Shaping a Minibinder Against a Flavin Reductase Family Protein

The surface this binder covers is assembled from helices, strands and loops of a flavin reductase family protein from Bacillota. Tryptophans and a phenylalanine supply nonpolar patches, while arginines, a histidine and several acidic side chains offer polar partners. The binder, 78 residues long, approaches with its first helix, the following loop, and parts of its second and fourth helices.

Target sequence: MQTFREIDPFALDLRLFHLIRDEWMLVTAAREGRANPMTASWGGLGMIWGKPAAFIFVRESRYTHDFLDASEGFSLTFFEERYRPQLELCGERSGRELDKVEACGFTVQSALGIPYFAESNLVMLCRKMARQRIEPEGLYLPEVMAEFYADGPGGGPDYHDLYIGEIQKVLSR

Starting binder: MTEEEYKKLKRLFIHKFEFPQFEFFDESPEFKEKAKAAFEAFKAAAGGDAEAAYTDDLLTEVFKIYRKEKRKADAEKR

Backbone model:
């Protein structure tokens, strides 16, 4: 396994839609010394407030939401295809039910107080800047409301919160 | 299985999992056929009650179907 090297976020050259939608990522935050990852195929990278930023979406009901609210930062980690079963596990199961880091056999590392995984090949360490609830008043397409936020088994829409994080460090190998 | 029932299955699946390629619900005839069969089996077990068929066990079964069909589709493209 090659050593991670730090790269400039502005030097990133990513097939971003393929990377997020098709290869997926883990969103990981720490709480009380414990790291919890969640698989995501929705998200973005961009610029806001003069900073390179990550944009992640997490439903209020998710275990990872508690970790994101409790922490000052989070990581995005990307993986080679051989880790696909672990990413499936992290998206299928809740950290309320099992320790996903242990179940996946991931090696937790830390930088800037943010957990990430040694098994990844691209790491973004993000300092949390903002959280905003996606509210029904701001949803202009009725089909989005109908498909993603109609009342579910819990009796409510379970809206996503947008977390915006400054990308402070990128590790690659 | 009605179109309305299938749309509800898709909606509940997306809510529970979010990361799979949900286009499979509309663009994969093989997945669609098997997902509908799973729904009909759960509906029959619930005495024909469609609303009672929408359980976590059904959604887990549909996820297993998704995994199989996705792996098969990926292998055929190699």
């Amino acid at each position: 396994m090659q050593t991670f090297r730090e790269i400039d976020p502005f030097a990133l050259d990513l097939r971003l839609f393929h990377l997020i939608r098709d290869e997926w990522m883990l969103v990981t935050a720490a709480r009380e010394g414990r790291a919890n990852p969640m698989t995501a195929s929705w998200g973005g990278l961009g610029m806001i407030w003069g900073k390179p930023a990550a944009f992640i979406f997490v439903r209020e009901s998710r275990y990872t939401h508690d970790f994101l609210d409790a922490s000052e930062g989070f990581s995005l980690t990307f993986f080679e295809e051989r880790y696909r079963p672990q990413l499936e596990l992290c998206g299928e199961r809740s950290g309320r039910e099992l320790d996903k880091v242990e179940a996946c056999g991931f090696t937790v590392q830390s930088a800037l107080g943010i957990p990430y995984f040694a098994e990844s090949n691209l790491v973004m360490l993000c300092r949390k800047m903002a959280r905003q609830r996606i509210e029904p008043e701001g949803l202009y397409l009725p089909e989005v409301m109908a498909e993603f936020y109609a009342d579910g088994p819990g009796g409510g829409p379970d809206y996503h919160d947008l977390y915006i994080g400054e990308i402070q460090k990128v590790l690659s190998r | 299985m009605t179109e309305e029932e299938y749309k509800k299955l898709k909606r509940l699946f997306i809510h529970k999992f979010e990361f799979p390629q949900f286009e499979f619900f509309d663009e994969s005839p093989e997945f669609k056929e098997k997902a509908k069969a799973a729904f009909e089996a759960f509906k029959a077990a619930a005495g024909g009650d469609a609303e009672a068929a929408y359980t976590d066990d059904l959604l887990t079964e549909v996820f297993k179907i998704y995994r199989k069909e996705k792996r098969k589709a990926d292998a055929e493209k190699r």

All structures and binding outcomes here are computational estimates, and none has been measured. Mutations are always in the binder, and each mutant is compared with the baseline, the best design so far.

We begin with K7Q+F22P+K32R+F42Y. Binder Phe22, in the second helix, rests against target Phe148, while the other positions make no steady contact. Introduced into the starting design, the mutations produce no net change in predicted binding, so the baseline stays. Pro22 only grazes target Glu147, which suggests that an aromatic ring is dispensable here.

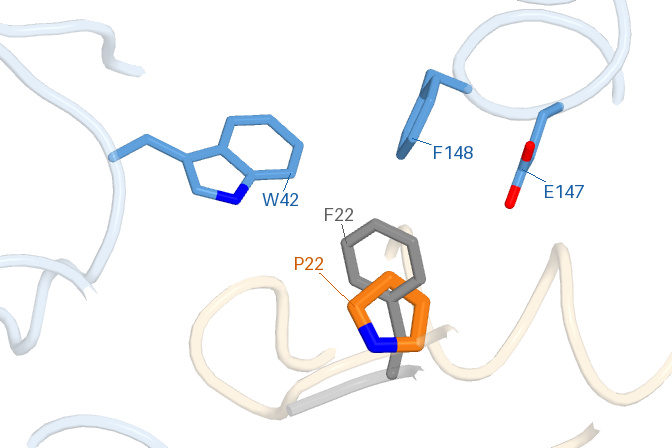
F22P near target Trp42, Glu147 and Phe148, with the old side chain gray, the new one orange and target residues blue. Each close-up shows one of several predicted models, with close polar atoms joined by dashes; only those that persist from model to model count as bonds in the text.

In R11N+F17H, first-helix Arg11 lies against target Glu147 and Ala150, and loop residue Phe17 against target Glu92. With these mutations in place, the binder is expected to bind far worse, and it has no reliable modelled placement. Shortening the arginine or making the ring polar could each weaken packing.

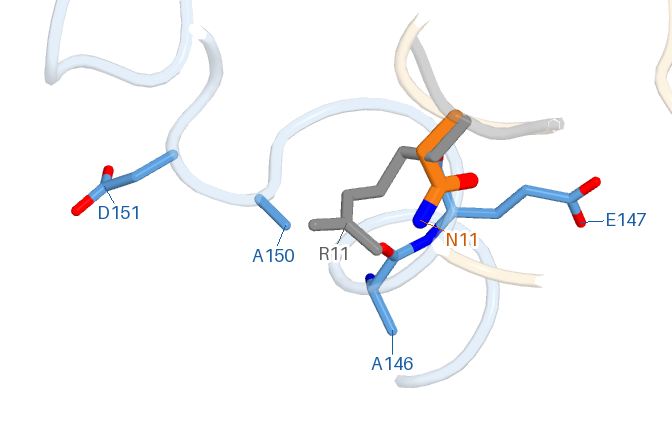
R11N, overlaid on the earlier pose, with target Ala146, Glu147, Ala150 and Asp151.

Next comes H15N+F19S+F22I+R71K. Binder His15 touches target Arg59 and hydrogen bonds with Arg62 and Asp158. Binder Phe19 sits among target Trp24, Thr39, Glu88 and Gly91, with a backbone hydrogen bond to Ser41. Phe22 meets target Phe148, and Arg71 pairs with target Glu88. Predicted binding is far worse than that of the baseline, with no dependable pose. Serine would leave much of the ring's space empty, though any of the mutations may contribute.

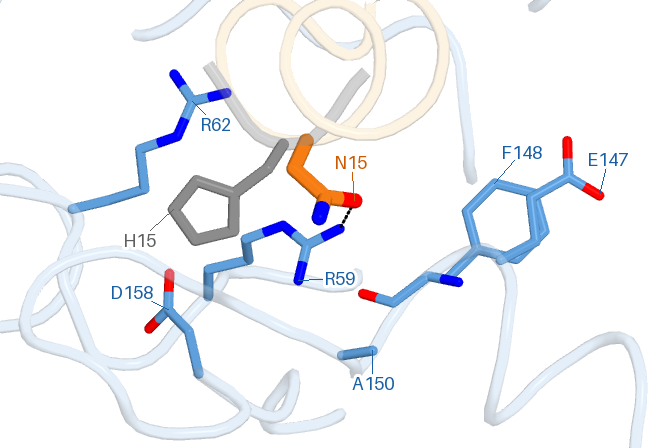
H15N with target Arg59, Arg62, Phe148 and Asp158.

E18W+F22V again alters the contact with target Phe148, along with the loop's Glu18. This glutamate lies against target Trp42, forms salt bridges with Arg59 and Arg62, and hydrogen bonds to His160. Predicted engagement is greatly reduced, and the binder's position becomes uncertain. Since proline was tolerated at 22, suspicion falls on the bulky, uncharged Trp18.

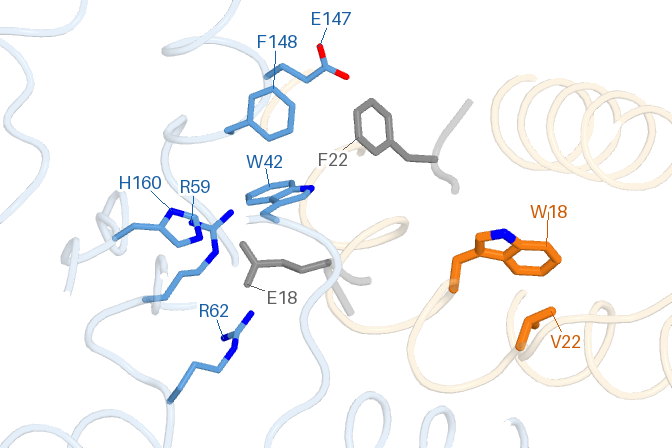
E18W+F22V, overlaid on the earlier pose, with target Trp42, Arg59, Arg62, Phe148 and His160.

H15N+A46K changes the histidine beside target Arg59, Arg62 and Asp158, plus a third-helix alanine with no steady contact. The pair produces a predicted gain in binding and becomes the baseline. Asn15 keeps the backbone hydrogen bond with target Arg62, Lys46 stays clear of the target, and binder Leu12 and Glu18 now pack against target Asp151 and His160, respectively. A smaller residue at 15 may let its neighbors settle, although Lys46 could help indirectly. H15N alone is therefore unlikely to explain the earlier loss.

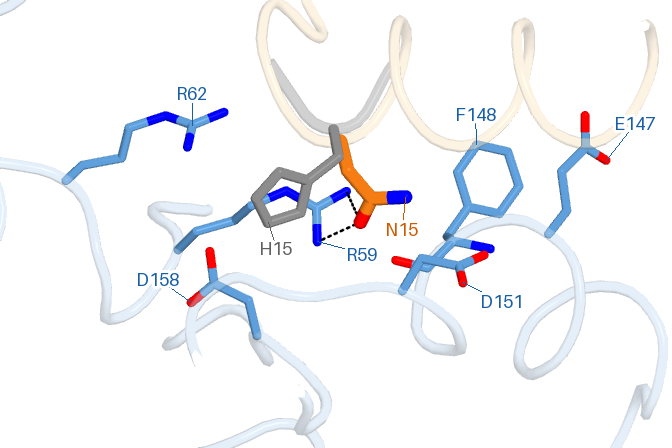
H15N with target Arg59, Arg62, Asp151 and Asp158.

In I14M+E18V, first-helix Ile14 contacts target Glu147 and Phe148, while Glu18 holds its salt bridges to the target arginines. This mutant is expected to bind far worse, and no convincing complex emerges. Methionine remains hydrophobic, but valine can supply neither charge nor a side-chain hydrogen bond, making it the likelier culprit.

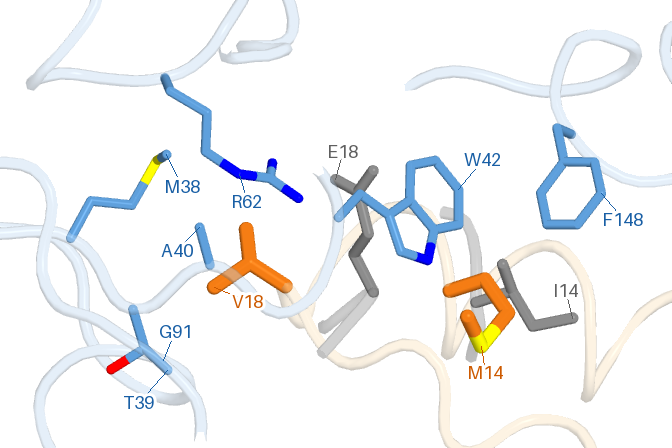
E18V and I14M with target Trp42, Arg62, Gly91 and Phe148.

I14E+E18D+F19W+R67Q changes those same positions, the ring beside target Trp24, and fourth-helix Arg67, which touches target Glu88. Predicted binding falls far below the baseline, without a trustworthy pose. Aspartate keeps the charge but shortens the reach, tryptophan needs more room, and Glu14 could repel target Glu147. We cannot separate these effects.

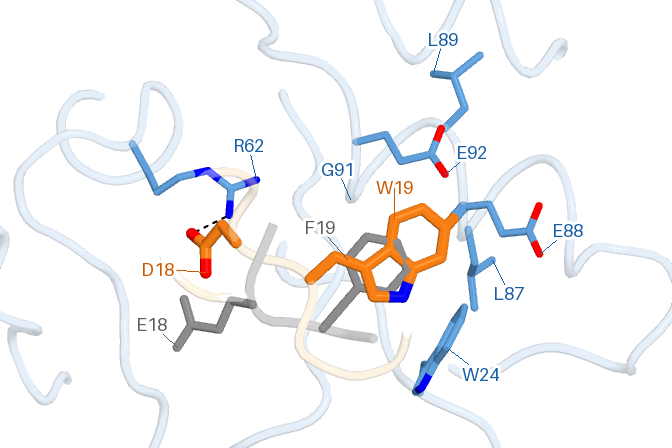
E18D and F19W with target Trp24, Arg62, Glu88 and Gly91.

Now take L12F+F17L+E18F+F63Y. Leu12 touches target Asp151, Phe17 and fourth-helix Phe63 both lean on target Glu92, and Glu18 faces the target arginines. Modelled engagement is sharply reduced, and the placement is unresolved. Removing the carboxylate is again a reasonable explanation, possibly compounded by reshaping the rings around target Glu92.

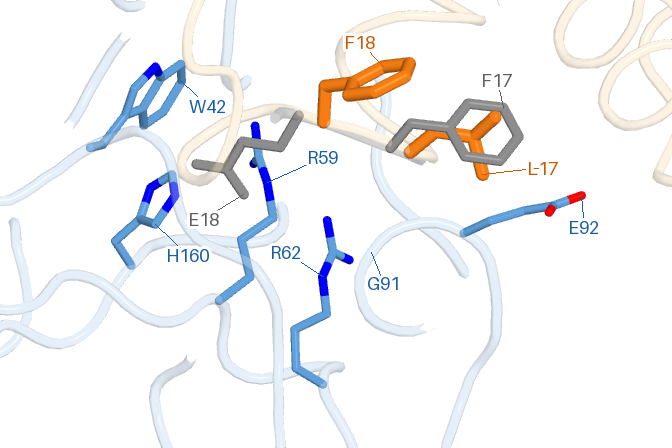
E18F and F17L, overlaid on the earlier pose, with target Arg59, Arg62, Glu92 and His160.

L12K+N15Y+E18H+F19Y replaces the leucine on target Asp151, the asparagine bonded to target Arg62, and the loop residues facing target Arg59 and Trp24. Together they produce a large predicted loss, with no settled pose. Histidine offers no negative charge, and the tyrosines may crowd their sites.

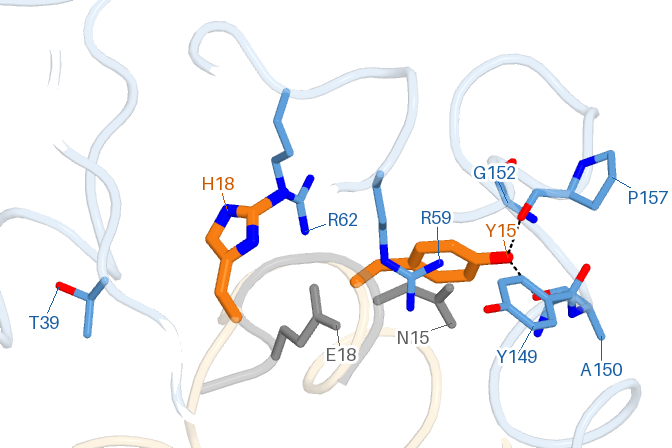
N15Y and E18H with target Thr39, Arg59, Arg62 and Ala150.

F19K+R78Q changes the ring nestled among target Trp24, Thr39, Glu88 and Gly91, and a terminal arginine that only brushes target Glu81. The binder is expected to bind far worse. Lys19 retains only the Trp24 contact and loses the backbone hydrogen bond with target Ser41, while Gln78 makes no steady contact. Because Arg78 was doing so little, this is good evidence that a flexible, charged chain cannot fill the site as phenylalanine does.

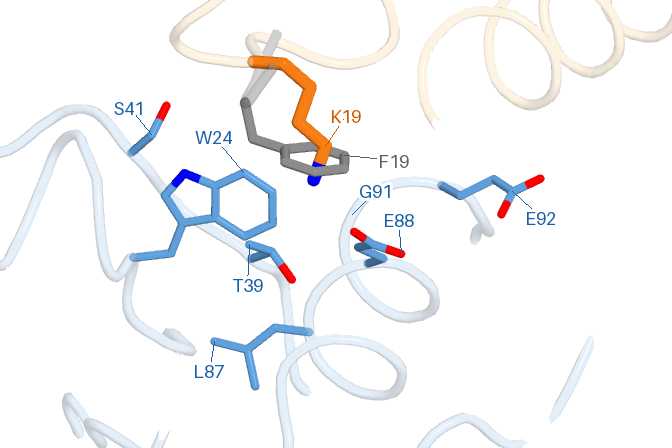
F19K with target Trp24, Thr39, Ser41, Glu88 and Gly91.

L12R+I14R+N15T+R67N alters the first helix where it meets target Asp151, Glu147, Phe148 and Arg62, and the fourth where it meets target Glu88. Predicted binding is much worse than the baseline's, and the pose is unreliable. Nearby target acids do not guarantee that arginines will fit, and Arg14 may sacrifice compact nonpolar packing on Phe148.

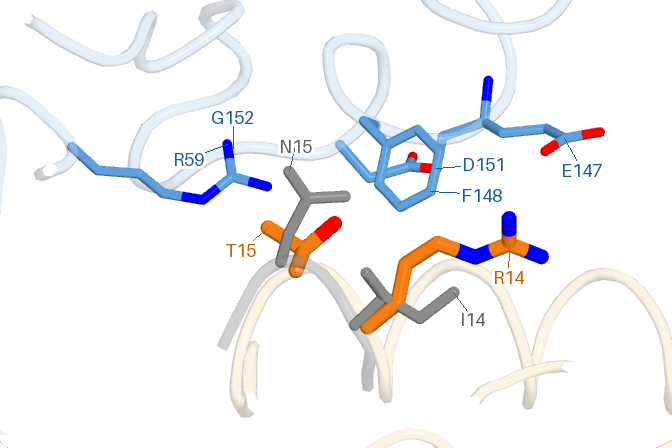
N15T and I14R with target Arg59, Glu147, Phe148 and Asp151.

In K10R+K16R+P20V+T60S, Lys10 forms a salt bridge with target Glu147 and Lys16 has a backbone hydrogen bond with target Arg62. Pro20 and Thr60 have no steady target contact. Predicted engagement improves, and this mutant becomes the baseline. Arg10 preserves the salt bridge, Arg16 hydrogen bonds to the backbone of target Glu92, and Phe19 gains a backbone hydrogen bond with target Trp24. Glu18 loses its salt bridge to target Arg62. Replacing the proline may let the loop adjust, but no single mutation can take the credit.

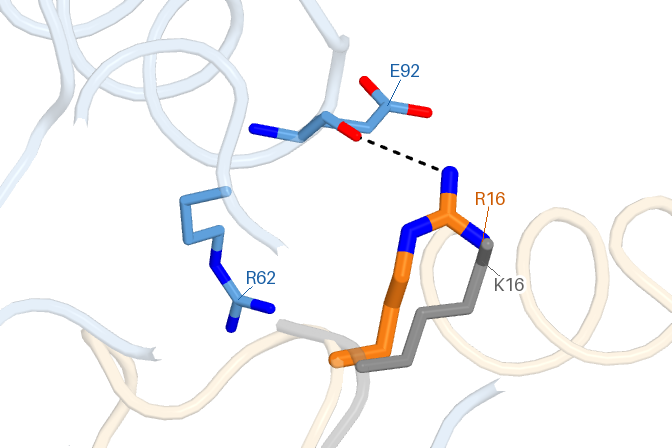
K16R with target Arg62 and Glu92.

K7Q+R16K+Q21H+K68E reverts the arginine bonded to target Glu92 and changes three positions without steady contacts. The binder is predicted to bind better, and we carry all four mutations forward. Lys16 only skims target Arg62, Gly91 and Glu92, and the other new residues still make no steady contact. Binder Lys8, Leu12 and Ile14 gain packing on target Asp151, Gly152 and Glu147, respectively, while Asn15 gives up some hydrogen bonding. The first helix may be seated better, though the contacts do not show why. Arg16 is evidently not required.

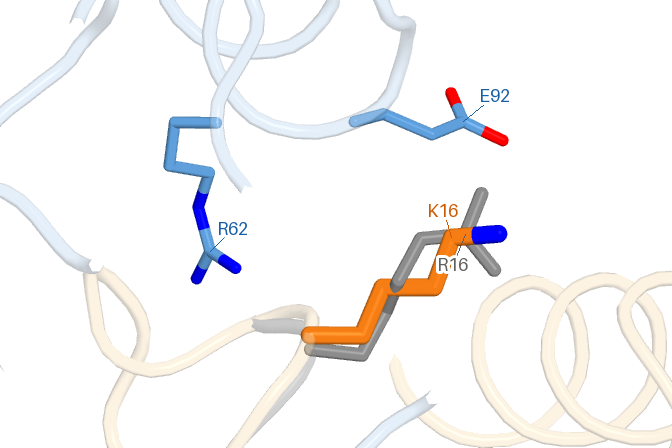
R16K with target Arg62 and Glu92.

I14N+N15Y+F17N+E18I spans the end of that helix and the loop. Ile14 touches target Glu147 and Phe148, Asn15 now bonds with target Arg59, Arg62 and Asp158, Phe17 meets target Glu92, and Glu18 pairs with target Arg59. Predicted binding is far worse, with no credible placement. Swapping polar and nonpolar character throughout probably mismatches several sites at once.

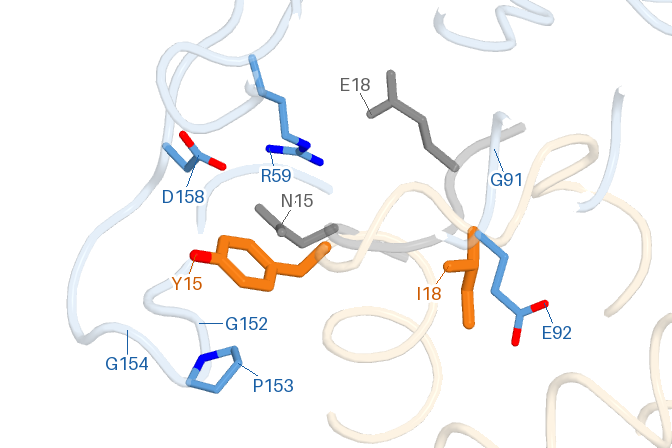
N15Y and E18I with target Arg59, Gly91, Glu92 and Asp158.

In R10H+R11I+F19N+F22Y, the arginines form salt bridges with target Glu147 and Asp151. Phe19 lies by target Trp24, and Phe22 against target Trp42 and Phe148. Modelled engagement drops steeply, and the pose is uncertain. Losing positive charge along the helix and the ring at 19 could both contribute.

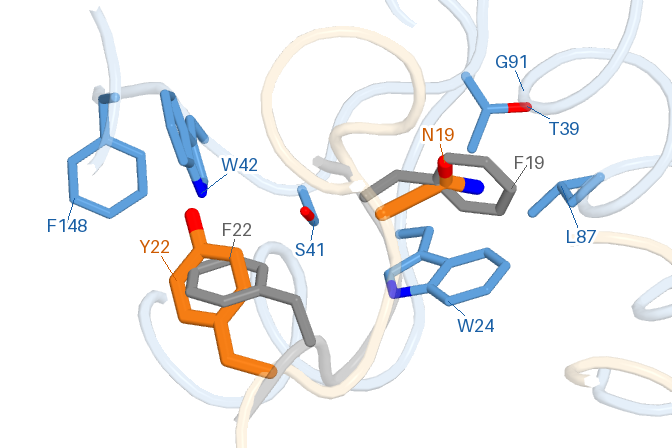
F19N and F22Y with target Trp24, Thr39, Trp42 and Phe148.

L12E+I14L+N15S+F22W changes Leu12 on target Asp151 and Gly152, Ile14 on target Glu147 and Phe148, the hydrogen-bonding Asn15, and Phe22. It produces a large predicted loss in binding. Glu12 and Leu14 make no steady contact, Ser15 keeps only the backbone bond with target Arg62, and binder Lys8 and Arg11 let go of target Asp151. Trp22 still meets target Trp42 and Phe148. The damage thus seems centered on the first helix, perhaps because Glu12 repels target Asp151.

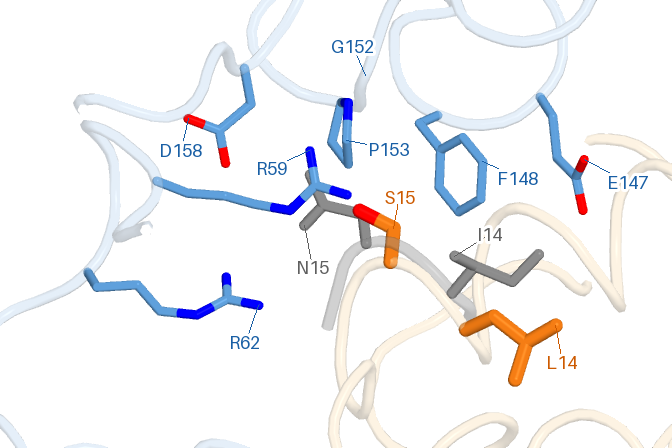
N15S and I14L with target Arg59, Arg62, Glu147, Phe148 and Asp158.

In N15Q+K16L+F19V+R67L, Asn15 bonds with target Arg59, Arg62 and Asp158, Lys16 lies loosely nearby, Phe19 sits against target Trp24, and Arg67 pairs with target Glu88. The mutant is expected to bind far worse and has no dependable pose. Valine probably underfills the ring's site, and Leu67 cannot form a salt bridge.

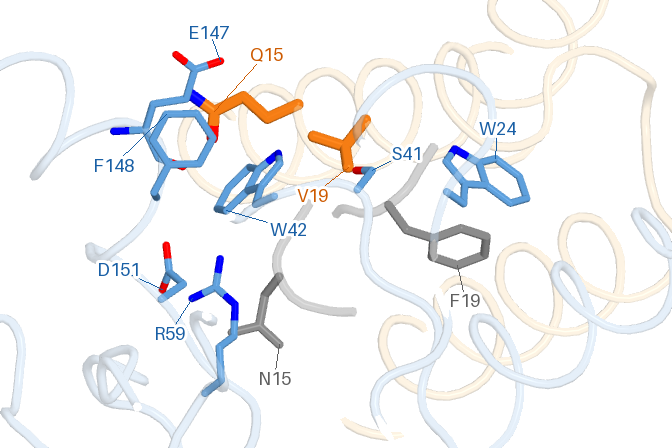
F19V and N15Q, overlaid on the earlier pose, with target Trp24, Ser41, Arg59 and Asp151.

The best design is therefore the baseline established by K7Q+R16K+Q21H+K68E. Relative to the start it carries K7Q+K10R+H15N+P20V+Q21H+A46K+T60S+K68E, with position 16 back to lysine. It is predicted to bind far better than the starting design, through a confidently modelled interface.

Final binder: MTEEEYQKLRRLFINKFEFVHFEFFDESPEFKEKAKAAFEAFKAAKGGDAEAAYTDDLLSEVFKIYREEKRKADAEKR

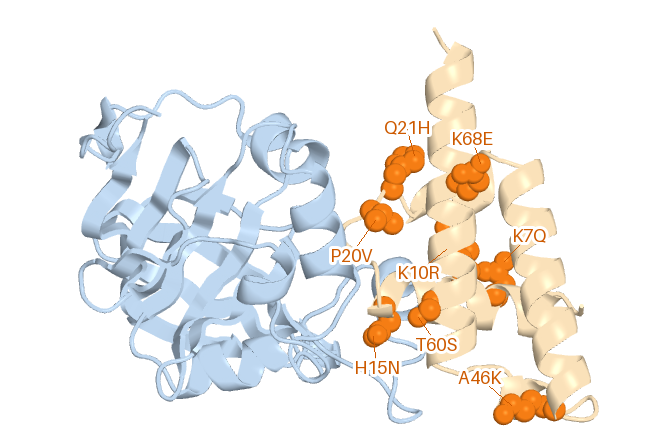
The final complex, with the target pale blue, the binder pale orange and side chains that differ from the start as orange spheres.

What does this target want? The predictions favor a loop presenting Glu18 to target Arg59 and His160, and Phe19 to the site around target Trp24, Thr39, Glu88 and Gly91. Every mutant altering either residue is predicted to bind far worse, even with aspartate or another aromatic. All carry additional mutations, so the case is clearest for Phe19, where one accompanying change was peripheral.

Along the first helix, the predictions favor positive charge at 10 and 11 facing target Glu147 and Asp151, leucine at 12, isoleucine at 14 against target Phe148, and a compact asparagine at 15. The best design also keeps Phe17 and Phe63 on target Glu92 and Arg67 opposite target Glu88, though their separate contributions are unknown. Positions 16 and 22 appear more forgiving. The modelled gains come with modest changes around the central contacts, and the predictions argue against removing the loop's glutamate, resizing Phe19, or placing an acid beside target Asp151.